# Editing a minibinder against a gamma-glutamylcyclotransferase family protein

The starting design is an 83-residue minibinder that rests its N-terminal loop and first two helices on a gamma-glutamylcyclotransferase family protein from Bacillota. All structures and outcomes here are computed predictions, untested by experiment.

Target sequence: MKQIFVYGSLRKGMYNYERYLKGKSRFVGYGYVKGCLYALKDAAYPALLDGDQDVFGEIYEIDEQVASAIDELEGCHKDALGEYYKARKIIRTTQGALLELEVYCFSLDYEKNAERLKAVIPHGDFVKYVKEEKKEAI

Starting design: RPPLRLTLEEQFIIQDNKDLVEKRLDYVNKAKGGKITNIVAYDLVYEAILKVARKHAGKISAEEFAEEVVKRLEEELEEEENQ

Predicted structure:
Amino acid sequence: MKQIFVYGSLRKGMYNYERYLKGKSRFVGYGYVKGCLYALKDAAYPALLDGDQDVFGEIYEIDEQVASAIDELEGCHKDALGEYYKARKIIRTTQGALLELEVYCFSLDYEKNAERLKAVIPHGDFVKYVKEEKKEAI
Amino acid sequence: RPPLRLTLEEQFIIQDNKDLVEKRLDYVNKAKGGKITNIVAYDLVYEAILKVARKHAGKISAEEFAEEVVKRLEEELEEEENQ
Repeated sequence: MKQIFVYGSLRKGMYNYERYLKGKSRFVGYGYVKGCLYALKDAAYPALLDGDQDVFGEIYEIDEQVASAIDELEGCHKDALGEYYKARKIIRTTQGALLELEVYCFSLDYEKNAERLKAVIPHGDFVKYVKEEKKEAI
Repeated sequence: RPPLRLTLEEQFIIQDNKDLVEKRLDYVNKAKGGKITNIVAYDLVYEAILKVARKHAGKISAEEFAEEVVKRLEEELEEEENQ
């Protein structure tokens, strides 16, 4: 069992939550990681880069089977650069605790990833961003 | 099955349709003894929703959409059993 911090397509309300976490994980709580949250061009999943922004997310406890499936989803490779990479980051929970958790970070040097960046999400909350985008599309 | 990388439009299509589709699947699944699992159902459900949306975008009612999605899922499950 381990804990991960998710900020994008794995969050409640996004398409990967039900595919990977629902019924197969334990929700622990909400928190923030320092970074810079980007929307990607025409994508329902974002990019976390280094920075000083508070990026809002969710903490889940998962087993090894779920962790392996999410590593595959994110394109994480043991011996090669992938679409995302895992890093241990300090998460500040909404209750004030500091936890060191795995986070999937965007591999800026992977293929055309740098060209995929659309814009910084200034409030740091991808689910809120998706809701804002849906209102504009209607 | 390869990992899904959805566009925002595809996320919106799933959000708008999944509840009605899940309700119809729950009804059909109970009638057939609960053959669809959570993991397989979600992967197949979302893929089927997107395939039907590409084929029928804006041309059918929400109820017709949900019925077509469930029909496609039943066909896919039958194909897997025959392999």

The binder's loop runs past target Y15, A44 and L73. Helix 1 reaches target V130, E133 and K134, while helix 2 lies against target E18 and R19. Each candidate is made from the template, the best design so far, and compared with it. Residues belong to the binder unless marked as the target's.

## The N-terminal loop and neighbouring helices

Candidate 1 is L4F/L8V. In the template, L4 hydrogen-bonds through its backbone to target Y15 and leans on target R19, while L8 in helix 1 nestles among target A43, A44, V130 and E133. Predicted binding is much weaker, and no reliable pose emerges. Valine may be too short to fill the L8 site, though neither edit is tested alone.

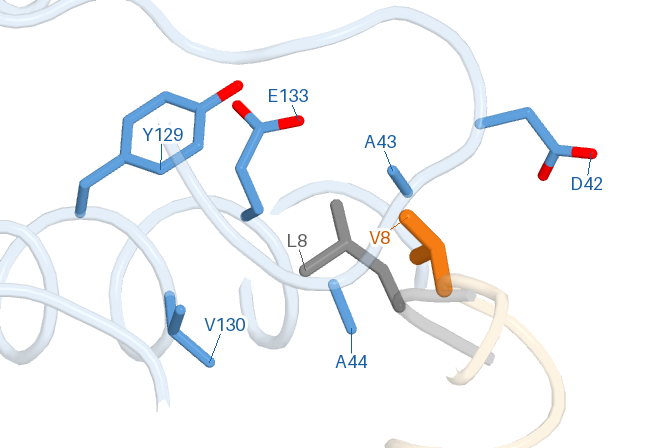
L8V beside target A43, A44, V130 and E133, with the old side chain gray, the new one orange and target residues blue. These views use one predicted model apiece and draw its polar contacts as dashes; the text counts only contacts that most of the models share.

Candidate 2, T7M/K18T, replaces a loop threonine touching target D42 and a helix 1 lysine salt-bridged to target E18. The result is a large predicted loss. The binder's placement becomes uncertain, so contacts cannot show whether added bulk or lost charge is responsible.

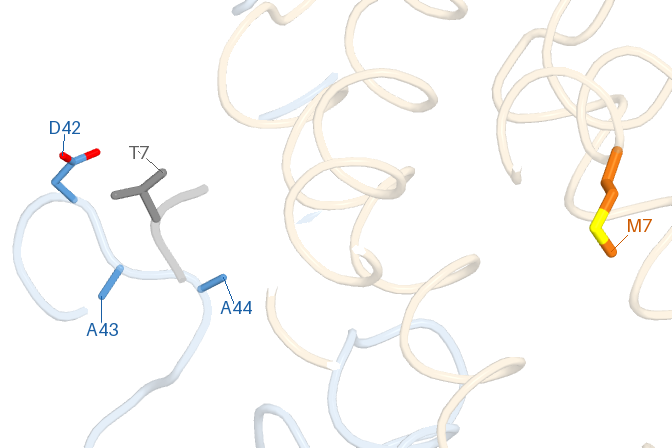
T7M laid onto the template's pose, near target D42, A43 and A44.

Candidate 3 combines L4F/F12R/I39V. L4 meets target Y15 and R19, F12 in helix 1 lies across target E133 and K134, and I39 in helix 2 has no steady partner. Computed binding goes down sharply, leaving no dependable pose. The F12 ring probably covers the hydrocarbon stems of its charged partners, a role arginine may fill poorly.

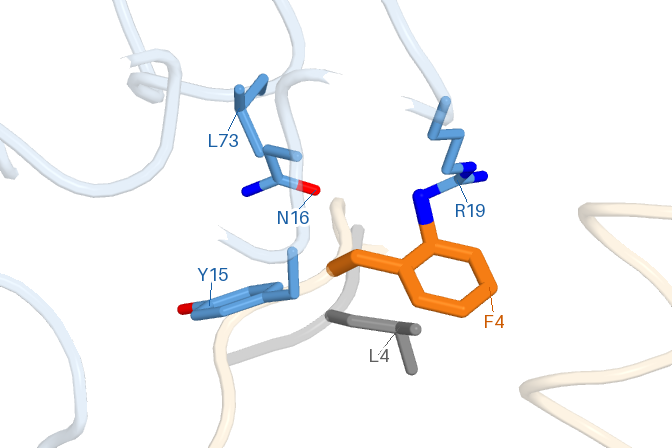
L4F with target Y15, N16, R19 and L73.

In candidate 4, F12R/Q15N, the same ring is replaced along with a helix 1 glutamine that grazes target G13 and K134. Predicted binding is far weaker, and the complex is poorly defined. Since Q15 makes so little contact, suspicion falls on F12R, which would bring positive charge toward target K134.

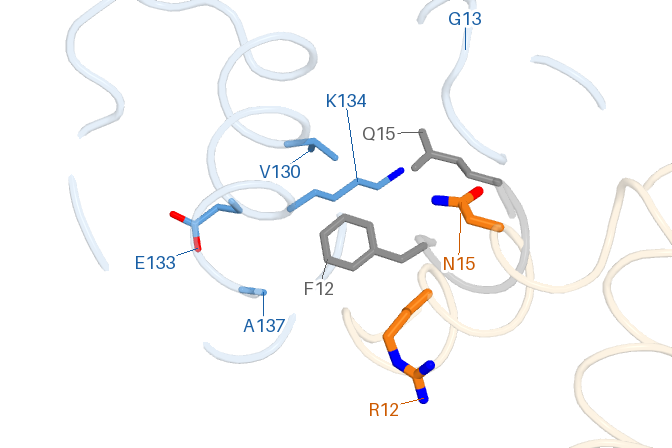
F12R/Q15N near target G13, E133 and K134.

Candidate 5 is R5I/F12Y. R5 in the loop rests on target Y45, hydrogen-bonds to the backbone of target L73 and forms a salt bridge with target E83; F12 covers target E133 and K134. A large predicted loss follows, without a trustworthy pose. Isoleucine cannot reproduce arginine's polar contacts, although the tyrosine hydroxyl may also carry a cost.

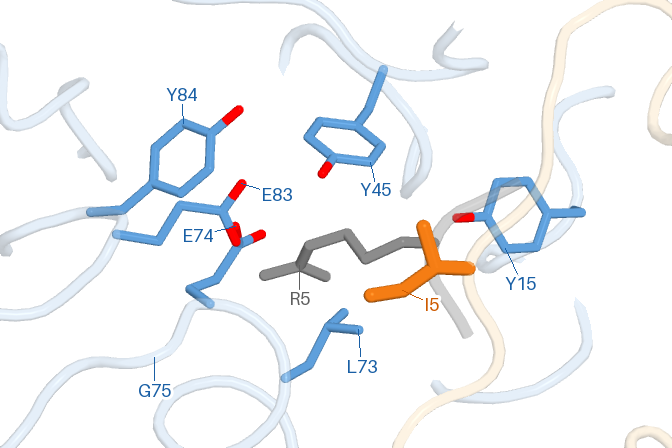
R5I among target Y45, L73 and E83.

Candidate 6, F12K/D43E, puts lysine in place of the ring on target E133 and K134 and lengthens the helix 2 acid paired with target R19. Computed binding falls steeply, and the binder has no settled position. Repulsion from target K134 and a misaligned salt bridge are both plausible.

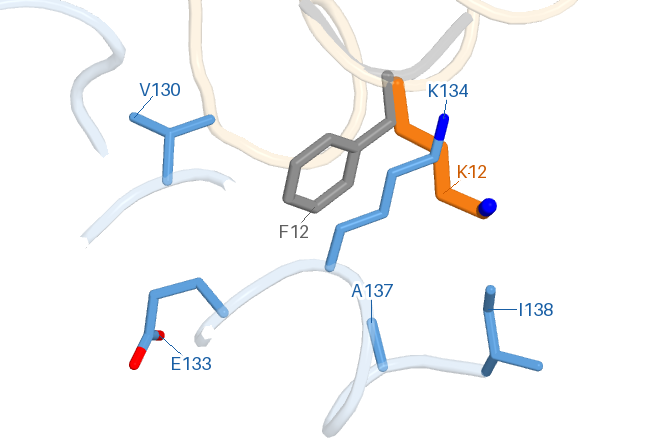
F12K overlaid on the template's pose, beside target V130, E133 and K134.

Candidate 7, L4F/Y46W, enlarges two residues that contact target Y15 and R19; Y46, in helix 2, also hydrogen-bonds to target E18. Predicted binding is weaker. F4 keeps the backbone bond and adds packing against target Y15, but W46 touches only target E18. Elsewhere, R5 gains contact with target L73 and K18 nears the like-charged target K22. The lost tyrosine contacts seem the likelier cause.

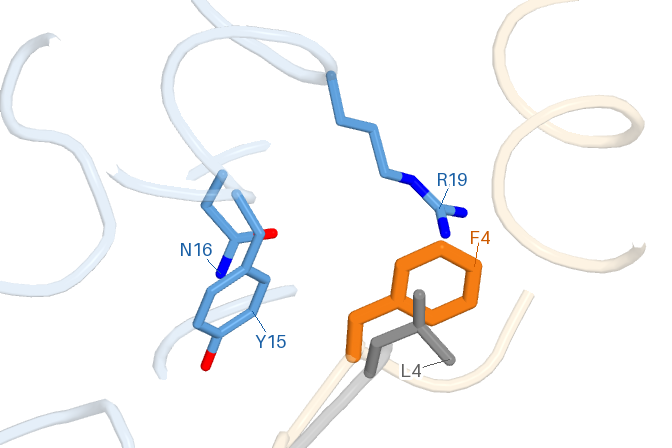
L4F next to target Y15, N16 and R19.

Candidate 8 carries R5I/F12Q/Y42K. Besides R5 on target Y45, L73 and E83, and F12 on target E133 and K134, it changes a helix 2 tyrosine that lies on target E18 and R19 and hydrogen-bonds to target K22. The predicted loss is large, with no reliable pose. Disturbing three separate patches may leave too little to orient the binder.

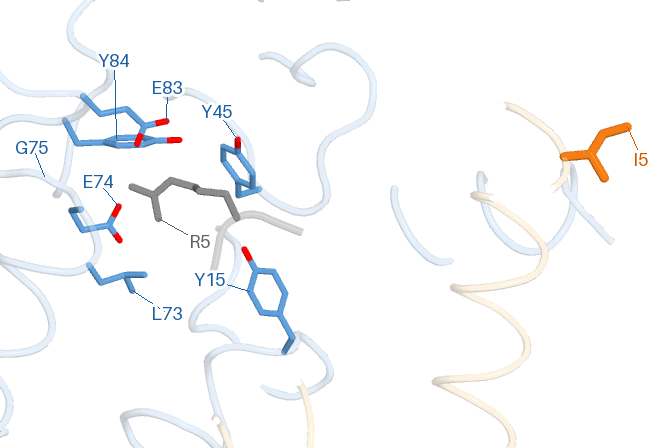
R5I placed on the template's pose, with target Y45, L73 and E83.

Candidate 9 is L4I/Q11R. L4 adjoins target Y15 and R19, while Q11 in helix 1 hydrogen-bonds to the backbone of target G13 and Y15 and fits against target M14 and A44. Computed binding goes far down, and the pose is unresolved. Arginine may be too long for a site suited to glutamine's amide, but L4I could contribute.

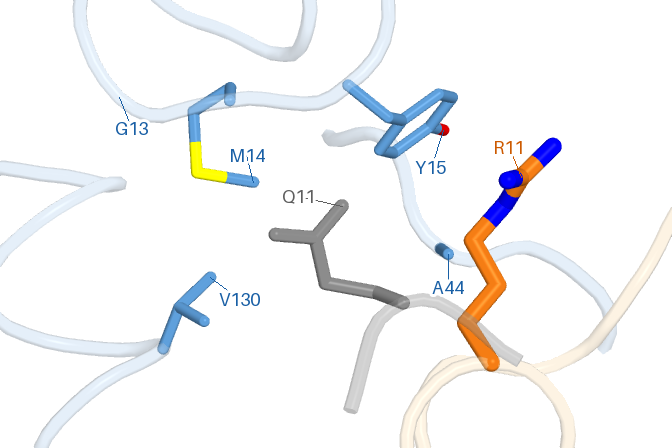
Q11R facing target G13, M14, Y15 and A44.

## The edge of the interface

Candidate 10, I14L/N38Q, alters residues in helices 1 and 2 that have no steady target contact. It yields a large predicted gain and becomes the template. L14 only brushes target Y15, whereas Q38 hydrogen-bonds to the backbone of target E18 and K22 and rests against target K24. I39 now meets target R19 and Y20, and L4 packs against target Y15. Target E18 loses its salt bridge with K18 and hydrogen bond with Y46, but also its unfavorable closeness to E22. Glutamine's extra reach probably helps seat helix 2, though the edits are not separated.

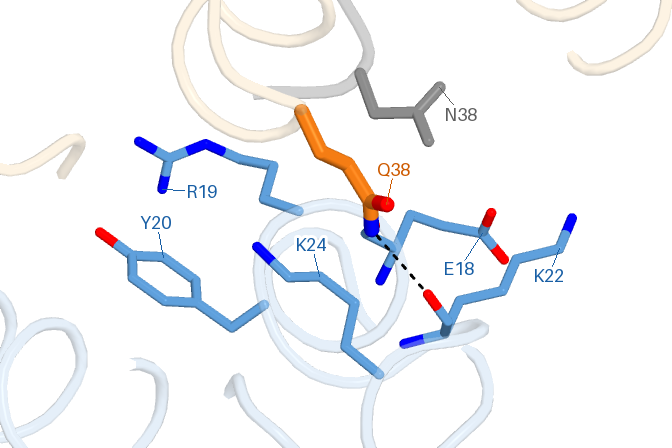
N38Q near target E18, K22 and K24, with the old binder laid onto the new pose.

Candidate 11, R5Q/F12Q/Q38Y, replaces the arginine paired with target E83, the ring on target E133 and K134, and the glutamine bonded to target E18 and K22. Predicted binding is much weaker, and no clear pose remains. The salt bridge, aromatic surface and amide at these respective sites could each matter.

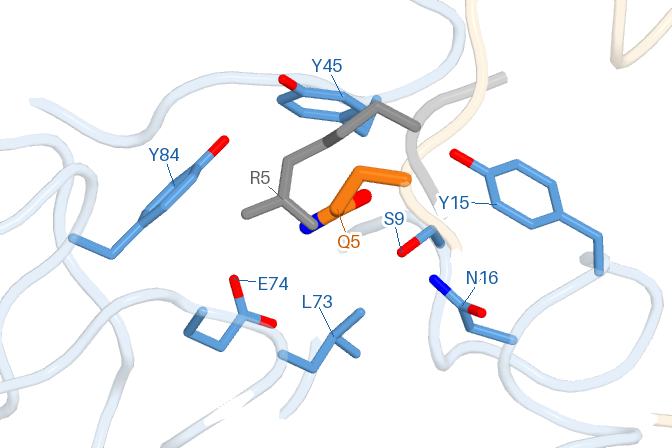
R5Q with target Y15, Y45 and L73.

## The helices behind the interface

Candidate 12 is L25Y/E81L, in helices 1 and 3, where neither residue steadily touches the target. Computed binding goes up, and both edits are carried forward. The new side chains also stay off the target. E22 gains a salt bridge with target K22 while again approaching target E18, and Y42 loses a hydrogen bond to target E18. These mixed changes do not clearly explain the gain.

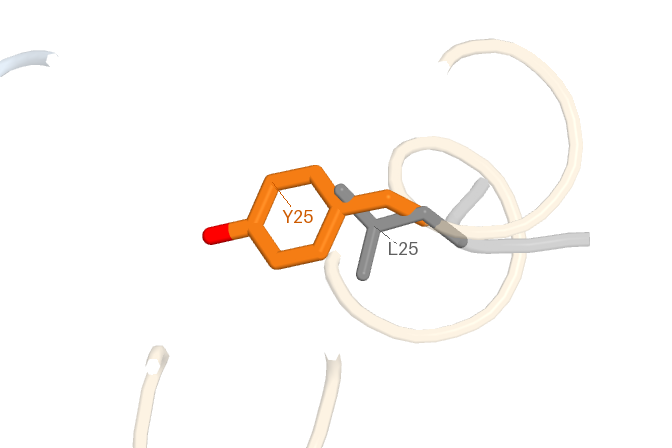
L25Y, with no target residue close enough to draw.

Candidate 13, L50I/V70L/E76L, changes positions in helices 2 and 3 that likewise lack steady target partners. Predicted binding is stronger, making this the template. The contacts are unchanged and offer no explanation; better packing within the binder is one possibility.

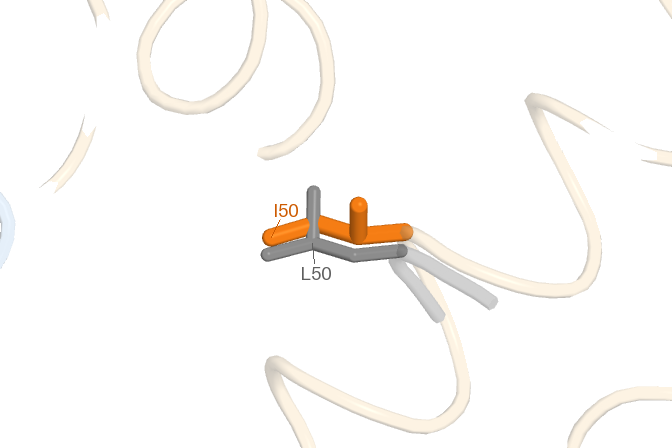
L50I, with no target residue within drawing range.

## The contacts around target Y15 and A44

Candidate 14 is L8M/Y46V. In this template, L8 touches target A43, A44 and E133, while Y46 lies against target Y15 and R19 and hydrogen-bonds to the former's backbone. The outcome is a large predicted loss. M8 keeps leucine's partners and adds target V130, but V46 has no lasting target contact. Removal of the tyrosine is therefore the more likely cause.

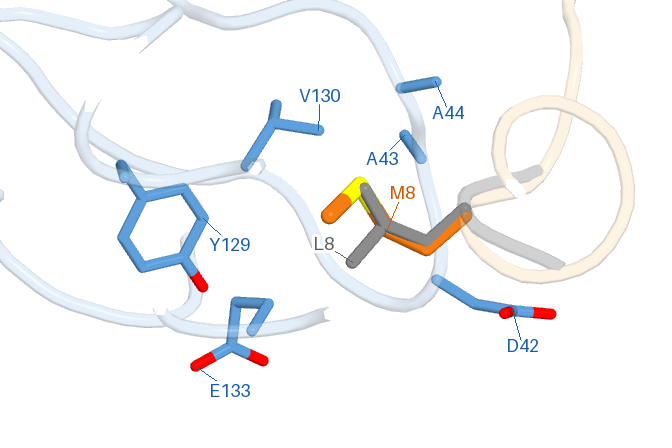
L8M among target A43, A44, V130 and E133.

Candidate 15, Q11M/F12Q, replaces the amide bonded to target G13 and Y15 and the ring over target E133 and K134. Computed binding drops a long way. M11 touches target M14, Y15, A44 and V130 without those hydrogen bonds, and Q12 reaches only target K134. L4 and L6 lose their backbone bonds to target Y15 and L8 leaves target E133, although Y42 gains a hydrogen bond to target E18. Nonpolar packing apparently cannot replace the polar network around target Y15, and the missing ring may add to the loss.

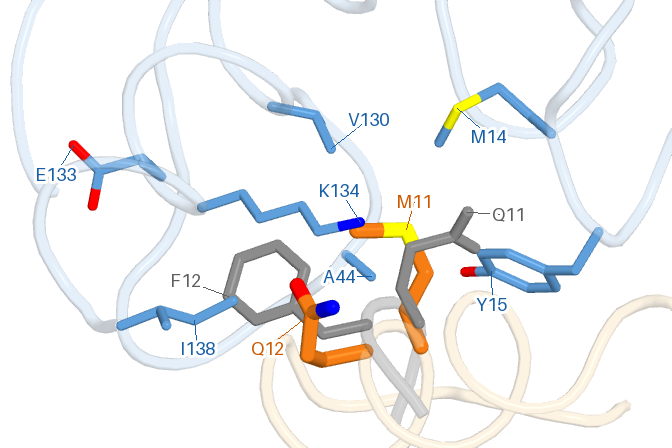
Q11M/F12Q beside target M14, Y15, A44, E133 and K134.

Candidate 16 combines L4M/Q38N/Y46F. L4 and Y46 both meet target Y15 and R19, and Q38 reaches target E18, K22 and K24. Predicted binding is weaker. M4 preserves leucine's contacts, and F46 keeps the packing but lacks the hydroxyl that bonded to target Y15. The shorter N38 hydrogen-bonds instead to target K24 and the backbone of target R19. The altered bonding at positions 38 and 46 probably accounts for the decline.

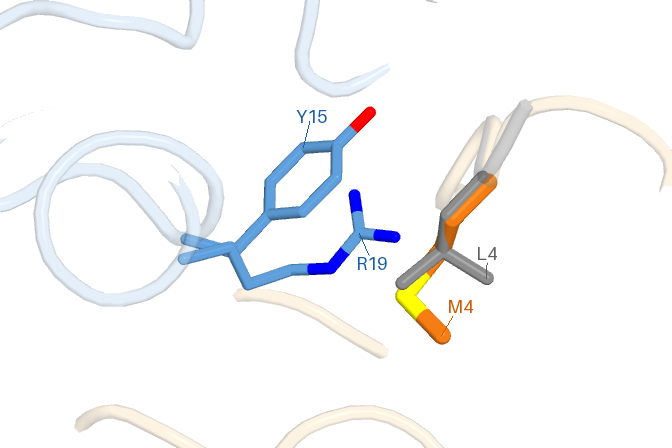
L4M against target Y15 and R19.

## What the target wants from a binder

The best design is candidate 13, carrying I14L/L25Y/N38Q/L50I/V70L/E76L/E81L, with far stronger predicted binding than the start.

Final design: RPPLRLTLEEQFILQDNKDLVEKRYDYVNKAKGGKITQIVAYDLVYEAIIKVARKHAGKISAEEFAEEVLKRLEELLEEELNQ

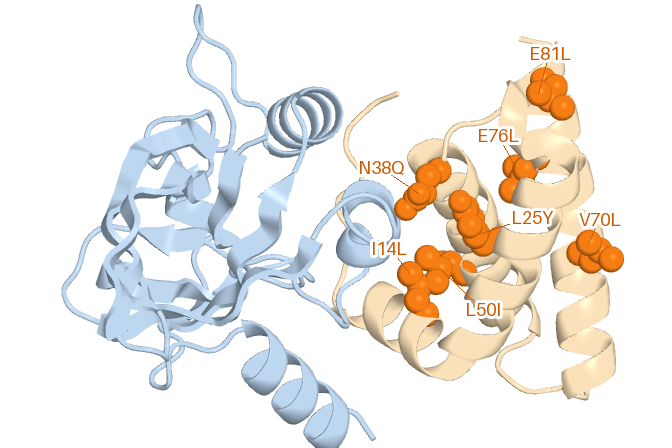
The final complex, with the target pale blue, the binder pale orange and side chains that differ from the start as orange spheres.

The predictions favor keeping the original loop and the start of helix 1. L4 and L6 supply nonpolar packing and backbone bonds to target Y15, R5 offers a long, positive side chain to target E83, and L8 provides hydrophobic bulk at target A43 and A44. Q11 presents an amide to the target backbone, and F12 lays a ring over target E133 and K134.

On helix 2, they favor glutamine at 38, nonpolar contact at 39, tyrosines at 42 and 46, and aspartate at 43, together surrounding target R19 and its neighbours. Hydrophobic edits away from the target also accompany predicted gains, for unclear reasons.

The modelled losses argue against replacing F12, removing the charge of R5 or the amide of Q11, and changing the ring or hydroxyl of Y46. Because every candidate combines edits, these preferences for single positions remain inferences.